# Shaping a minibinder against a Blautia DUF3164 protein

A tyrosine stood out from a helix of the target, a DUF3164 family protein from Blautia, with three phenylalanines of a 65-residue minibinder gathered against it. All the structures and outcomes described here came from a structural model, and are plausible predictions that no experiment has checked.

Target sequence: MTLGLLKLKVSEEEKNQKKSTEDLEETLRKLRLQKNQLIEIIQEKDQEIKKLRAKDEALRNRMAGCQEQSPVGPVQHNGIGQVMHGIFLEMETREALVPYKNKSKNSQEFFKFRKDDFDAVLKELAVTGQGKISGFSTSEILRFMVQTSVMKIQGSGKHYWMDTQDGQRVKVLLICKTAYEYFLREWEGA

Starting binder: MSRRERRRAFSAEWFAAFRRLQEEVDRVWAAGGGDAYRRINRLQDEFQASFQKHYERLLREEDRE

Predicted starting complex, target first:
């Protein structure tokens, strides 16, 4: 290899390395700009989530109801466990529970129950007034079920699922089978 | 322990566990963070798996009697 050819080869390698370094620096600059844009979006979403959480918490507090009793005296309240028992007993009577087994590794079992039917159950029990759901608002009942995962919710926070029944798309709730059976059959009002 | 006493103990223990789960979910929400929803879902799934396991065990023990 002649000395002139070696100098040419070294000069080309220096150019390629400088160009590669400049390309890398440009890529990093673009990635930093992208990162900063994403951080701003995340901060905006985080602020929106905080506002929605505050609104949701305020609604939950309002839906926990007017907890104050009349000066005449407190109405005797059933515990939330007795309320769950009453709800699930009525749901069993309606014979509209559809077994469902999710595909997860743990193979949890659920019942699908139409949301409209569940809303009708709550309305009927409130109207009959025999204390089955007395002292609890609909939102307090739903909050218990969601928070304790008696009712399964989506990862997005949506509390109902879409199902196809008799060729129609309907909203269903997923009720944990074991929790349903517990409140229906094993809960004894302690 | 009789079957009735065993069911009562199970019922009391697990109803208290449902209430503790509700409180823990509230604490995770109040602490916030970008993954609070994911952490709550994991907590709930783990609770239900544990509950299902213990309830199935209770039923198996009653069948053995």
């Amino acid at each position: 290899m002649t000395l002139g050819l070696l100098k040419l080869k070294v000069s080309e390698e220096e150019k390629n390395q400088k160009k590669s370094t400049e390309d890398l620096e440009e890529t990093l600059r673009k990635l930093r700009l992208q990162k900063n844009q994403l951080i701003e979006i995340i901060q905006e979403k985080d602020q929106e989530i905080k506002k929605l959480r505050a609104k949701d918490e305020a609604l939950r507090n309002r839906m926990a109801g007017c907890q104050e009793q009349s000066p005449v005296g407190p109405v005797q309240h059933n515990g939330i466990g007795q309320v769950m028992h009453g709800i699930f007993l009525e749901m069993e009577t309606r014979e509209a529970l559809v077994p469902y087994k999710n595909k997860s590794k743990n193979s949890q079992e659920f019942f699908k129950f139409r949301k409209d039917d569940f809303d009708a159950v709550l309305k009927e029990l409130a109207v009959t007034g025999q204390g089955k759901i007395s002292g609890f608002s609909t939102s307090e009942i739903l909050r218990f079920m969601v928070q304790t995962s008696v009712m399964k919710i989506q990862g997005s926070g949506k509390h109902y699922w879409m199902d196809t029944q008799d060729g129609q798309r309907v909203k269903v709730l997923l009720i944990c089978k074991t929790a349903y059976e517990y409140f229906l059959r094993e809960w004894e009002g302690a | 322990m009789s079957r009735r006493e065993r069911r009562r103990a199970f019922s009391a223990e697990w109803f208290a566990a449902f209430r503790r789960l509700q409180e823990e979910v509230d604490r995770v929400w109040a602490a916030g963070g970008g993954d609070a929803y994911r952490r709550i879902n994991r907590l709930q799934d783990e609770f239900q798996a544990s509950f299902q396991k213990h309830y199935e065990r209770l039923l198996r023990e009653e069948d053995r009697e």

That tyrosine was Y182. Below, residues numbered 80 or higher belong to the target, and the rest to the binder. Each round made substitutions in the parent sequence, the best design up to that point.

## Around the target's Q147 and the adjoining loop

Round 1 changed L to V at position 21 and Q to R at position 44. L21, in the binder's first helix, had rested on T148. Q44, in the second, had touched S149 and hydrogen-bonded to the backbone of V146 and Q147. The variant ranked far worse and could not be placed reliably on the target. Valine may have been too short, or arginine too large for a site lined by backbone.

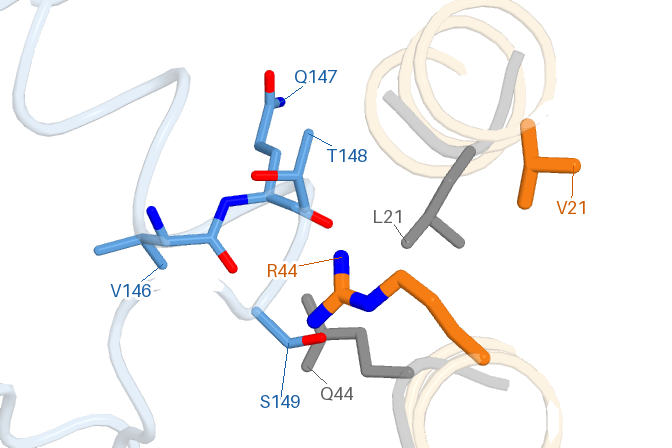
L to V at position 21 and Q to R at position 44, overlaid on the parent's pose near V146 to S149, with old side chains gray, new ones orange and target residues blue. The close-ups each come from a single predicted structure, whose polar contacts are dashed; some don't hold up in repeat predictions, and the text doesn't count them.

Round 2 tried D to Q at position 26 and N to Q at position 41. D26 had formed a salt bridge with R143 and a hydrogen bond with Q147, while N41 had only grazed G155. This design was predicted to bind far more tightly and became the parent sequence. Q26 gave up the salt bridge but both bonded to Q147 and lay against it. Q41 hydrogen-bonded to the backbone of I153, and Q44 gained backbone bonds to M151 and I153. Glutamine's extra reach probably helped at one or both positions.

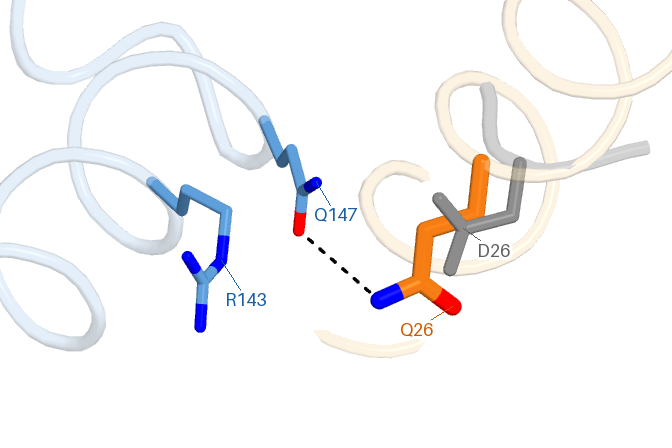
D to Q at position 26, with target residues R143 and Q147.

Round 3 changed R to A at position 57, a second-helix site with no lasting target contact. Predicted affinity stayed about level, and the parent sequence was kept. Alanine did not engage the target either.

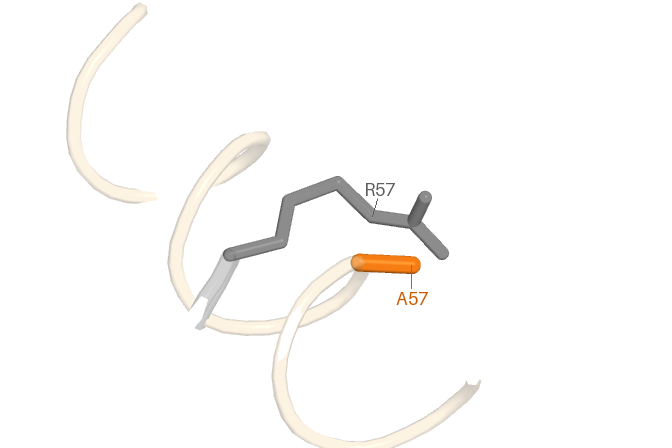
R to A at position 57, with no target residue close enough to draw.

## The hydrophobic core and its borders

Round 4 combined F to V at position 18 with D to Q at position 45. F18 had nestled among T148, A179, Y182 and F183, and D45 had formed a salt bridge with K152. The pair was expected to reduce affinity sharply, and no trustworthy pose emerged. Removing the ring could have hollowed out the core, and glutamine lacked the charge to pair with lysine, but the two effects could not be separated.

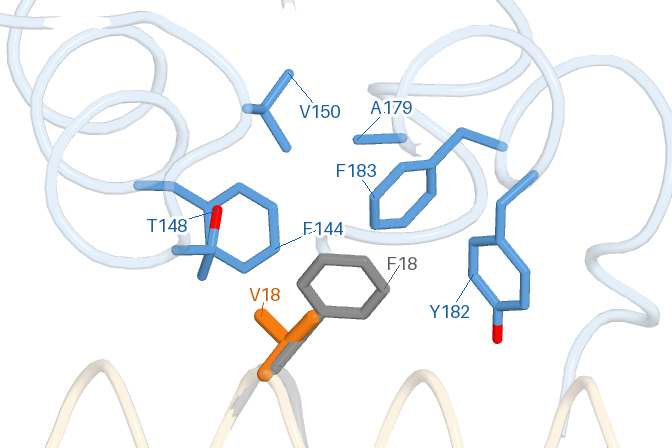
F to V at position 18, overlaid on the parent's pose among T148, A179, Y182 and F183.

Round 5 introduced W to E at position 29 and S to E at position 50, one in each helix. Neither original residue had touched the target consistently. The variant ranked better, and both substitutions were carried forward. E29 hydrogen-bonded to Q147, E50 found no steady partner, and Q41 settled against I153 and Q154. A carboxylate suits the hydrogen-bond donor of a glutamine, making E29 a plausible but unproven source of the gain.

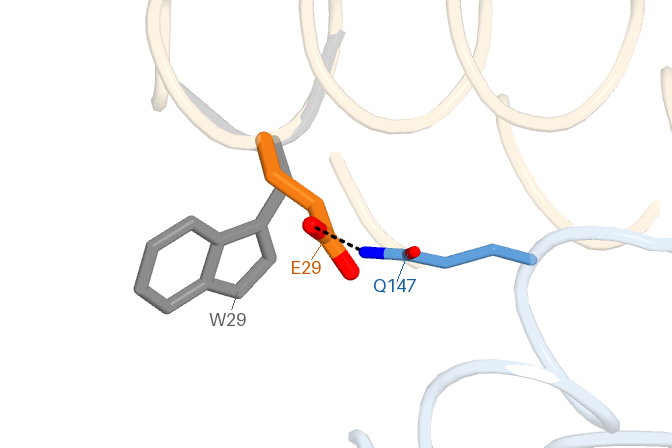
W to E at position 29 beside Q147, with the old binder overlaid on the new pose.

## The first helix and the target's acidic edge

Round 6 made R to D at position 8 and L to P at position 21. R8 had formed a salt bridge with E188, and L21 had leaned on T148. The result was expected to be a much weaker binder. D8 held no stable contact, and P21 merely brushed Q147. Aspartate may have been repelled by the acidic edge, and proline, which lacks a backbone amide hydrogen, may have distorted the helix.

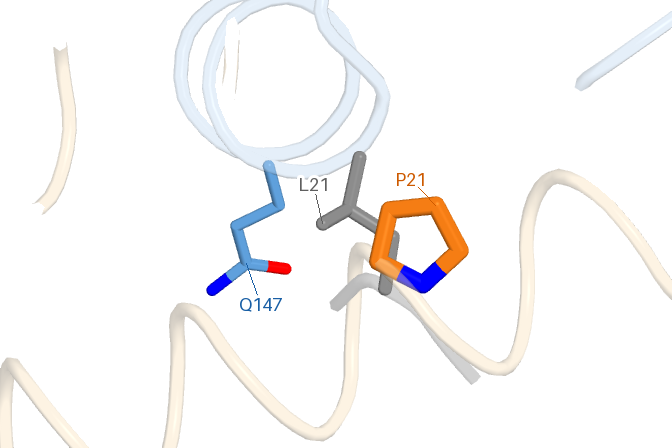
L to P at position 21 near Q147, with the old binder overlaid on the new pose.

Round 7 changed S to T at position 2, in the loop before the first helix, where serine had no regular target partner. The ranking hardly moved, so the parent sequence stood. Threonine likewise stayed out of the interface.

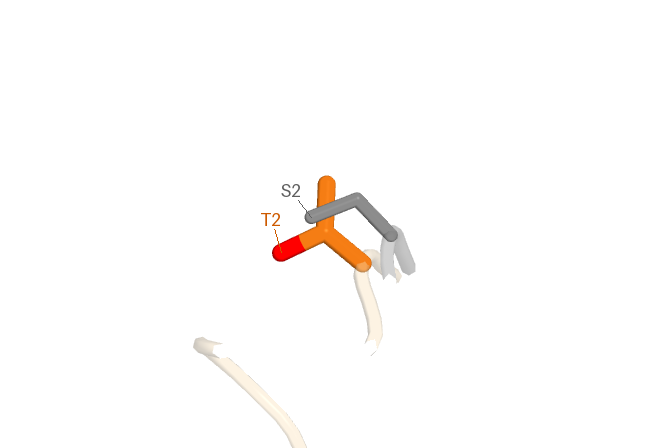
S to T at position 2, with no target residue in drawing range.

Round 8 turned to the opposite end of the chain with L to N at position 59, where leucine had made no sustained target contact. Affinity was expected to be essentially unchanged, and the substitution was not retained. Asparagine also found no partner, suggesting that this position lay outside the binding surface.

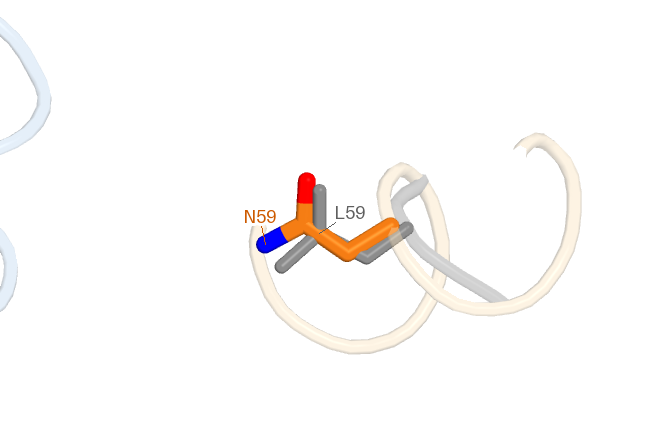
L to N at position 59, with the old binder overlaid on the new pose and no target residue nearby.

Round 9 paired R to A at position 7 with R to P at position 8. These arginines had formed salt bridges with E186 and E188, respectively. The substitutions were predicted to destabilize the complex greatly. The binder shifted, leaving A7 skimming R185 and P8 without a steady contact. Losing both charge pairs probably loosened this end, though proline may also have disturbed the helix.

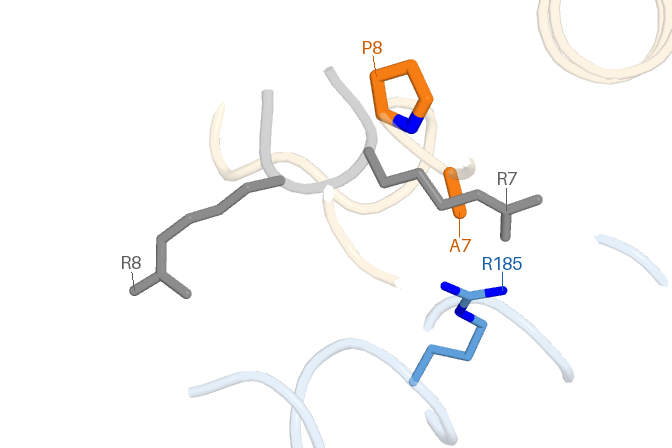
R to A at position 7 and R to P at position 8 near R185, with the old binder overlaid on the new pose.

## Along the helix bearing Y182

Round 10 tested F to L at position 51, where the ring had reached from the second helix to T178 and Y182. This substitution was expected to enhance affinity, and it entered the parent sequence. Leucine sat against T178 and A179. Its smaller, still hydrophobic side chain may have fitted better beside these small residues. Some contacts were lost elsewhere, however, so contacts alone did not explain the gain.

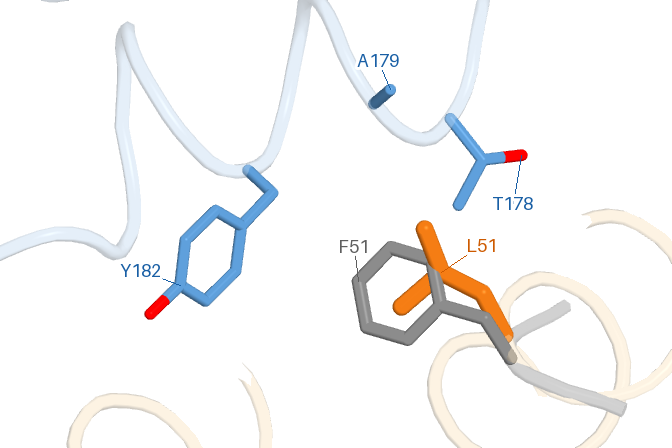
F to L at position 51, with target residues T178, A179 and Y182.

Round 11 changed F to E at position 10 and E to K at position 29. F10 had pressed against Y182, and E29 had hydrogen-bonded to Q147. The variant was predicted to bind far more weakly, with no dependable pose. Glutamate was probably a poor replacement for a ring beside the tyrosine, and lysine's side chain could not accept a hydrogen bond. Either could have been responsible.

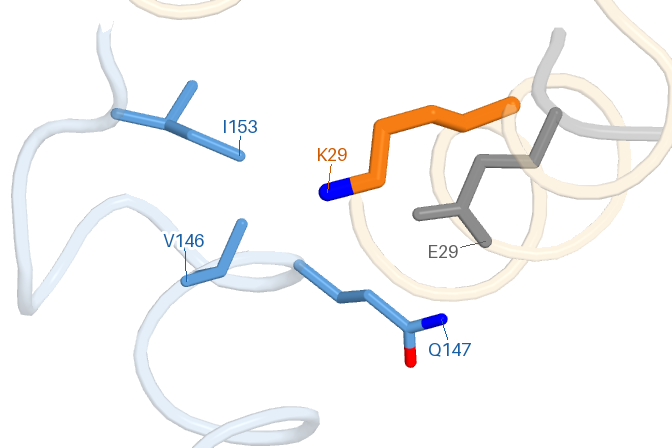
E to K at position 29, overlaid on the parent's pose near V146, Q147 and I153.

Round 12 made S to A at position 11. Serine had hydrogen-bonded to the backbone of E186 and E188, and through its own backbone to Y182. The design ranked about the same, and serine was kept. Alanine preserved only the bond to Y182, suggesting that the hydroxyl's bonds added little.

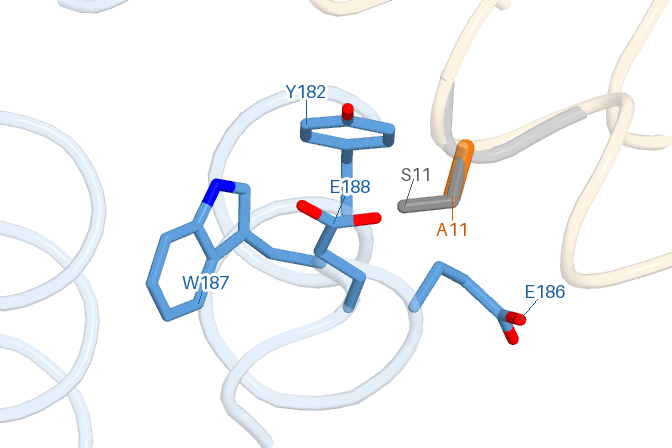
S to A at position 11 near Y182, E186, W187 and E188, with the old binder overlaid on the new pose.

## Polar contacts on both sides of the core

Round 13 tried W to R at position 14 and Q to E at position 41. W14 had rested on Y182, while Q41 had bonded to the backbone of I153 and lain along I153 to G155. The variant ranked worse. R14 still touched Y182 and formed a salt bridge with E186, but R7 lost its own bridge there and F10 left Y182. E41 paired with K152, and its backbone partner became G155. The new salt bridges may simply have displaced more useful contacts.

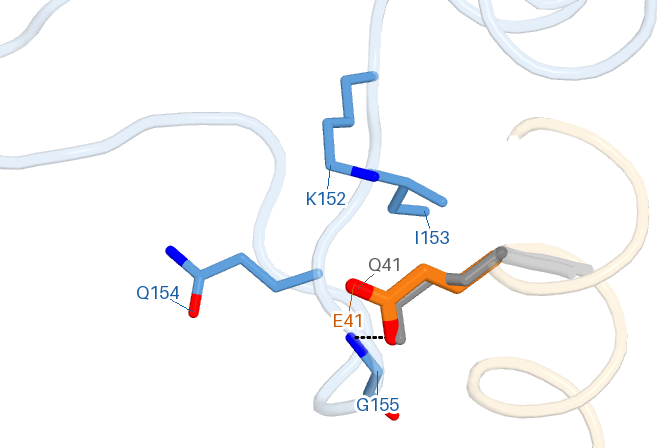
Q to E at position 41, with target residues K152 to G155.

Round 14 changed Q to D at position 26 and Q to N at position 41, restoring the starting residues. The glutamines had engaged Q147 and the I153 loop, respectively. The reversal was expected to reduce affinity steeply. D26 paired with R143 instead of Q147, and N41 hydrogen-bonded with K152 and I153 but did not pack along the loop. As in round 2, the longer side chains seemed to fit more closely, though neither was tested alone.

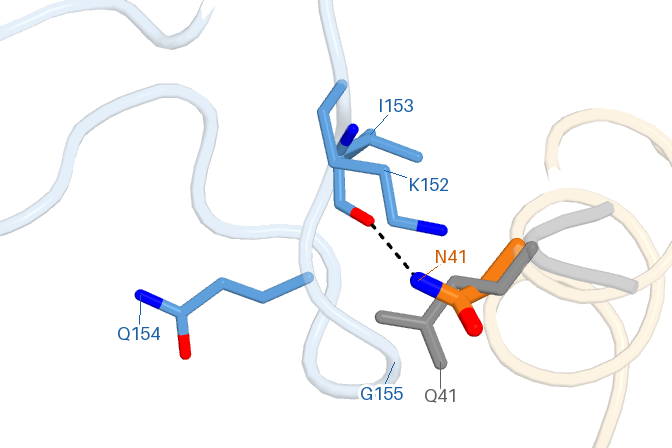
Q to N at position 41, with target residues K152 to G155.

Round 15 combined E to R at position 29 with Y to F at position 55. E29 had bonded to Q147, and Y55 had touched T178 and E186, hydrogen-bonding to the latter. A far weaker binder was predicted, and its placement was uncertain. Phenylalanine lacked the hydroxyl for E186, and position 29 again carried a positive charge, so either substitution may have contributed.

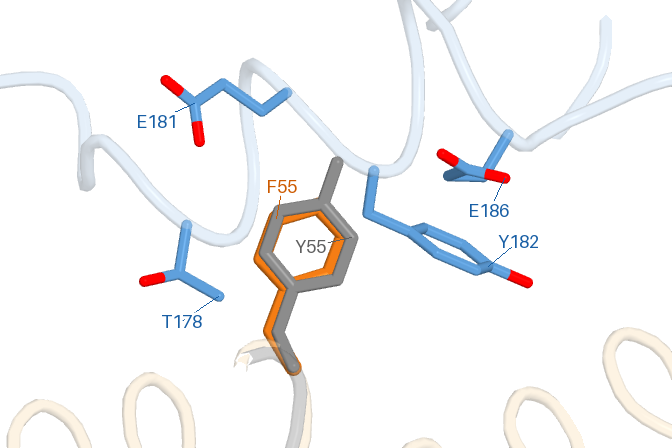
Y to F at position 55, with target residues T178, E181, Y182 and E186.

## The interface as a whole

The best design came from round 10 and ranked far better than the start, with a confidently predicted interface. It carried D to Q at position 26, W to E at position 29, N to Q at position 41, S to E at position 50 and F to L at position 51.

Final binder: MSRRERRRAFSAEWFAAFRRLQEEVQRVEAAGGGDAYRRIQRLQDEFQAELQKHYERLLREEDRE

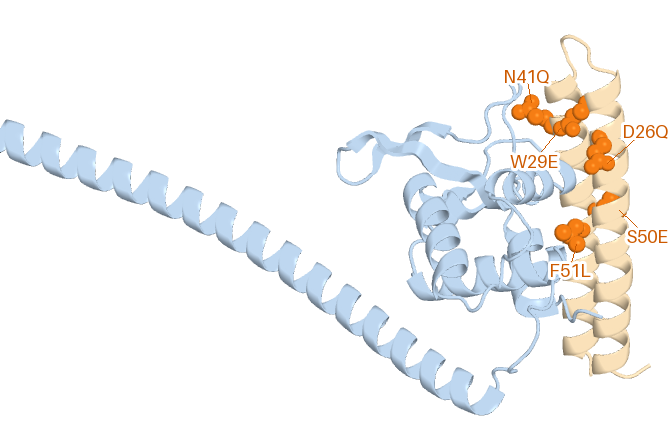
The final complex, with the target pale blue, the binder pale orange and side chains that differ from the start as orange spheres.

The predictions favored a hydrophobic core around the target's Y182, F183 and T148, with aromatic residues at binder positions 10, 14, 15 and 18 and leucine at 21. Beside T178 and A179, they preferred leucine to phenylalanine at 51. Around that core, they favored Q26 and E29 facing Q147, and Q41 and Q44 reaching the backbone of the target's loop. Arginines at 7 and 8 matched the acidic edge, Y55 offered a hydroxyl to E186, and D45 paired with K152. Positions 2, 11, 57 and 59 tolerated the substitutions tried.

The warnings all came from paired substitutions, so each remained tentative. The predictions argued against proline in the first helix, smaller residues at 18 and 21, shorter side chains at 26 and 41, positive charge at 29 or 44, charged replacements for the rings at 10 and 14, and removal of the arginines facing E186 and E188.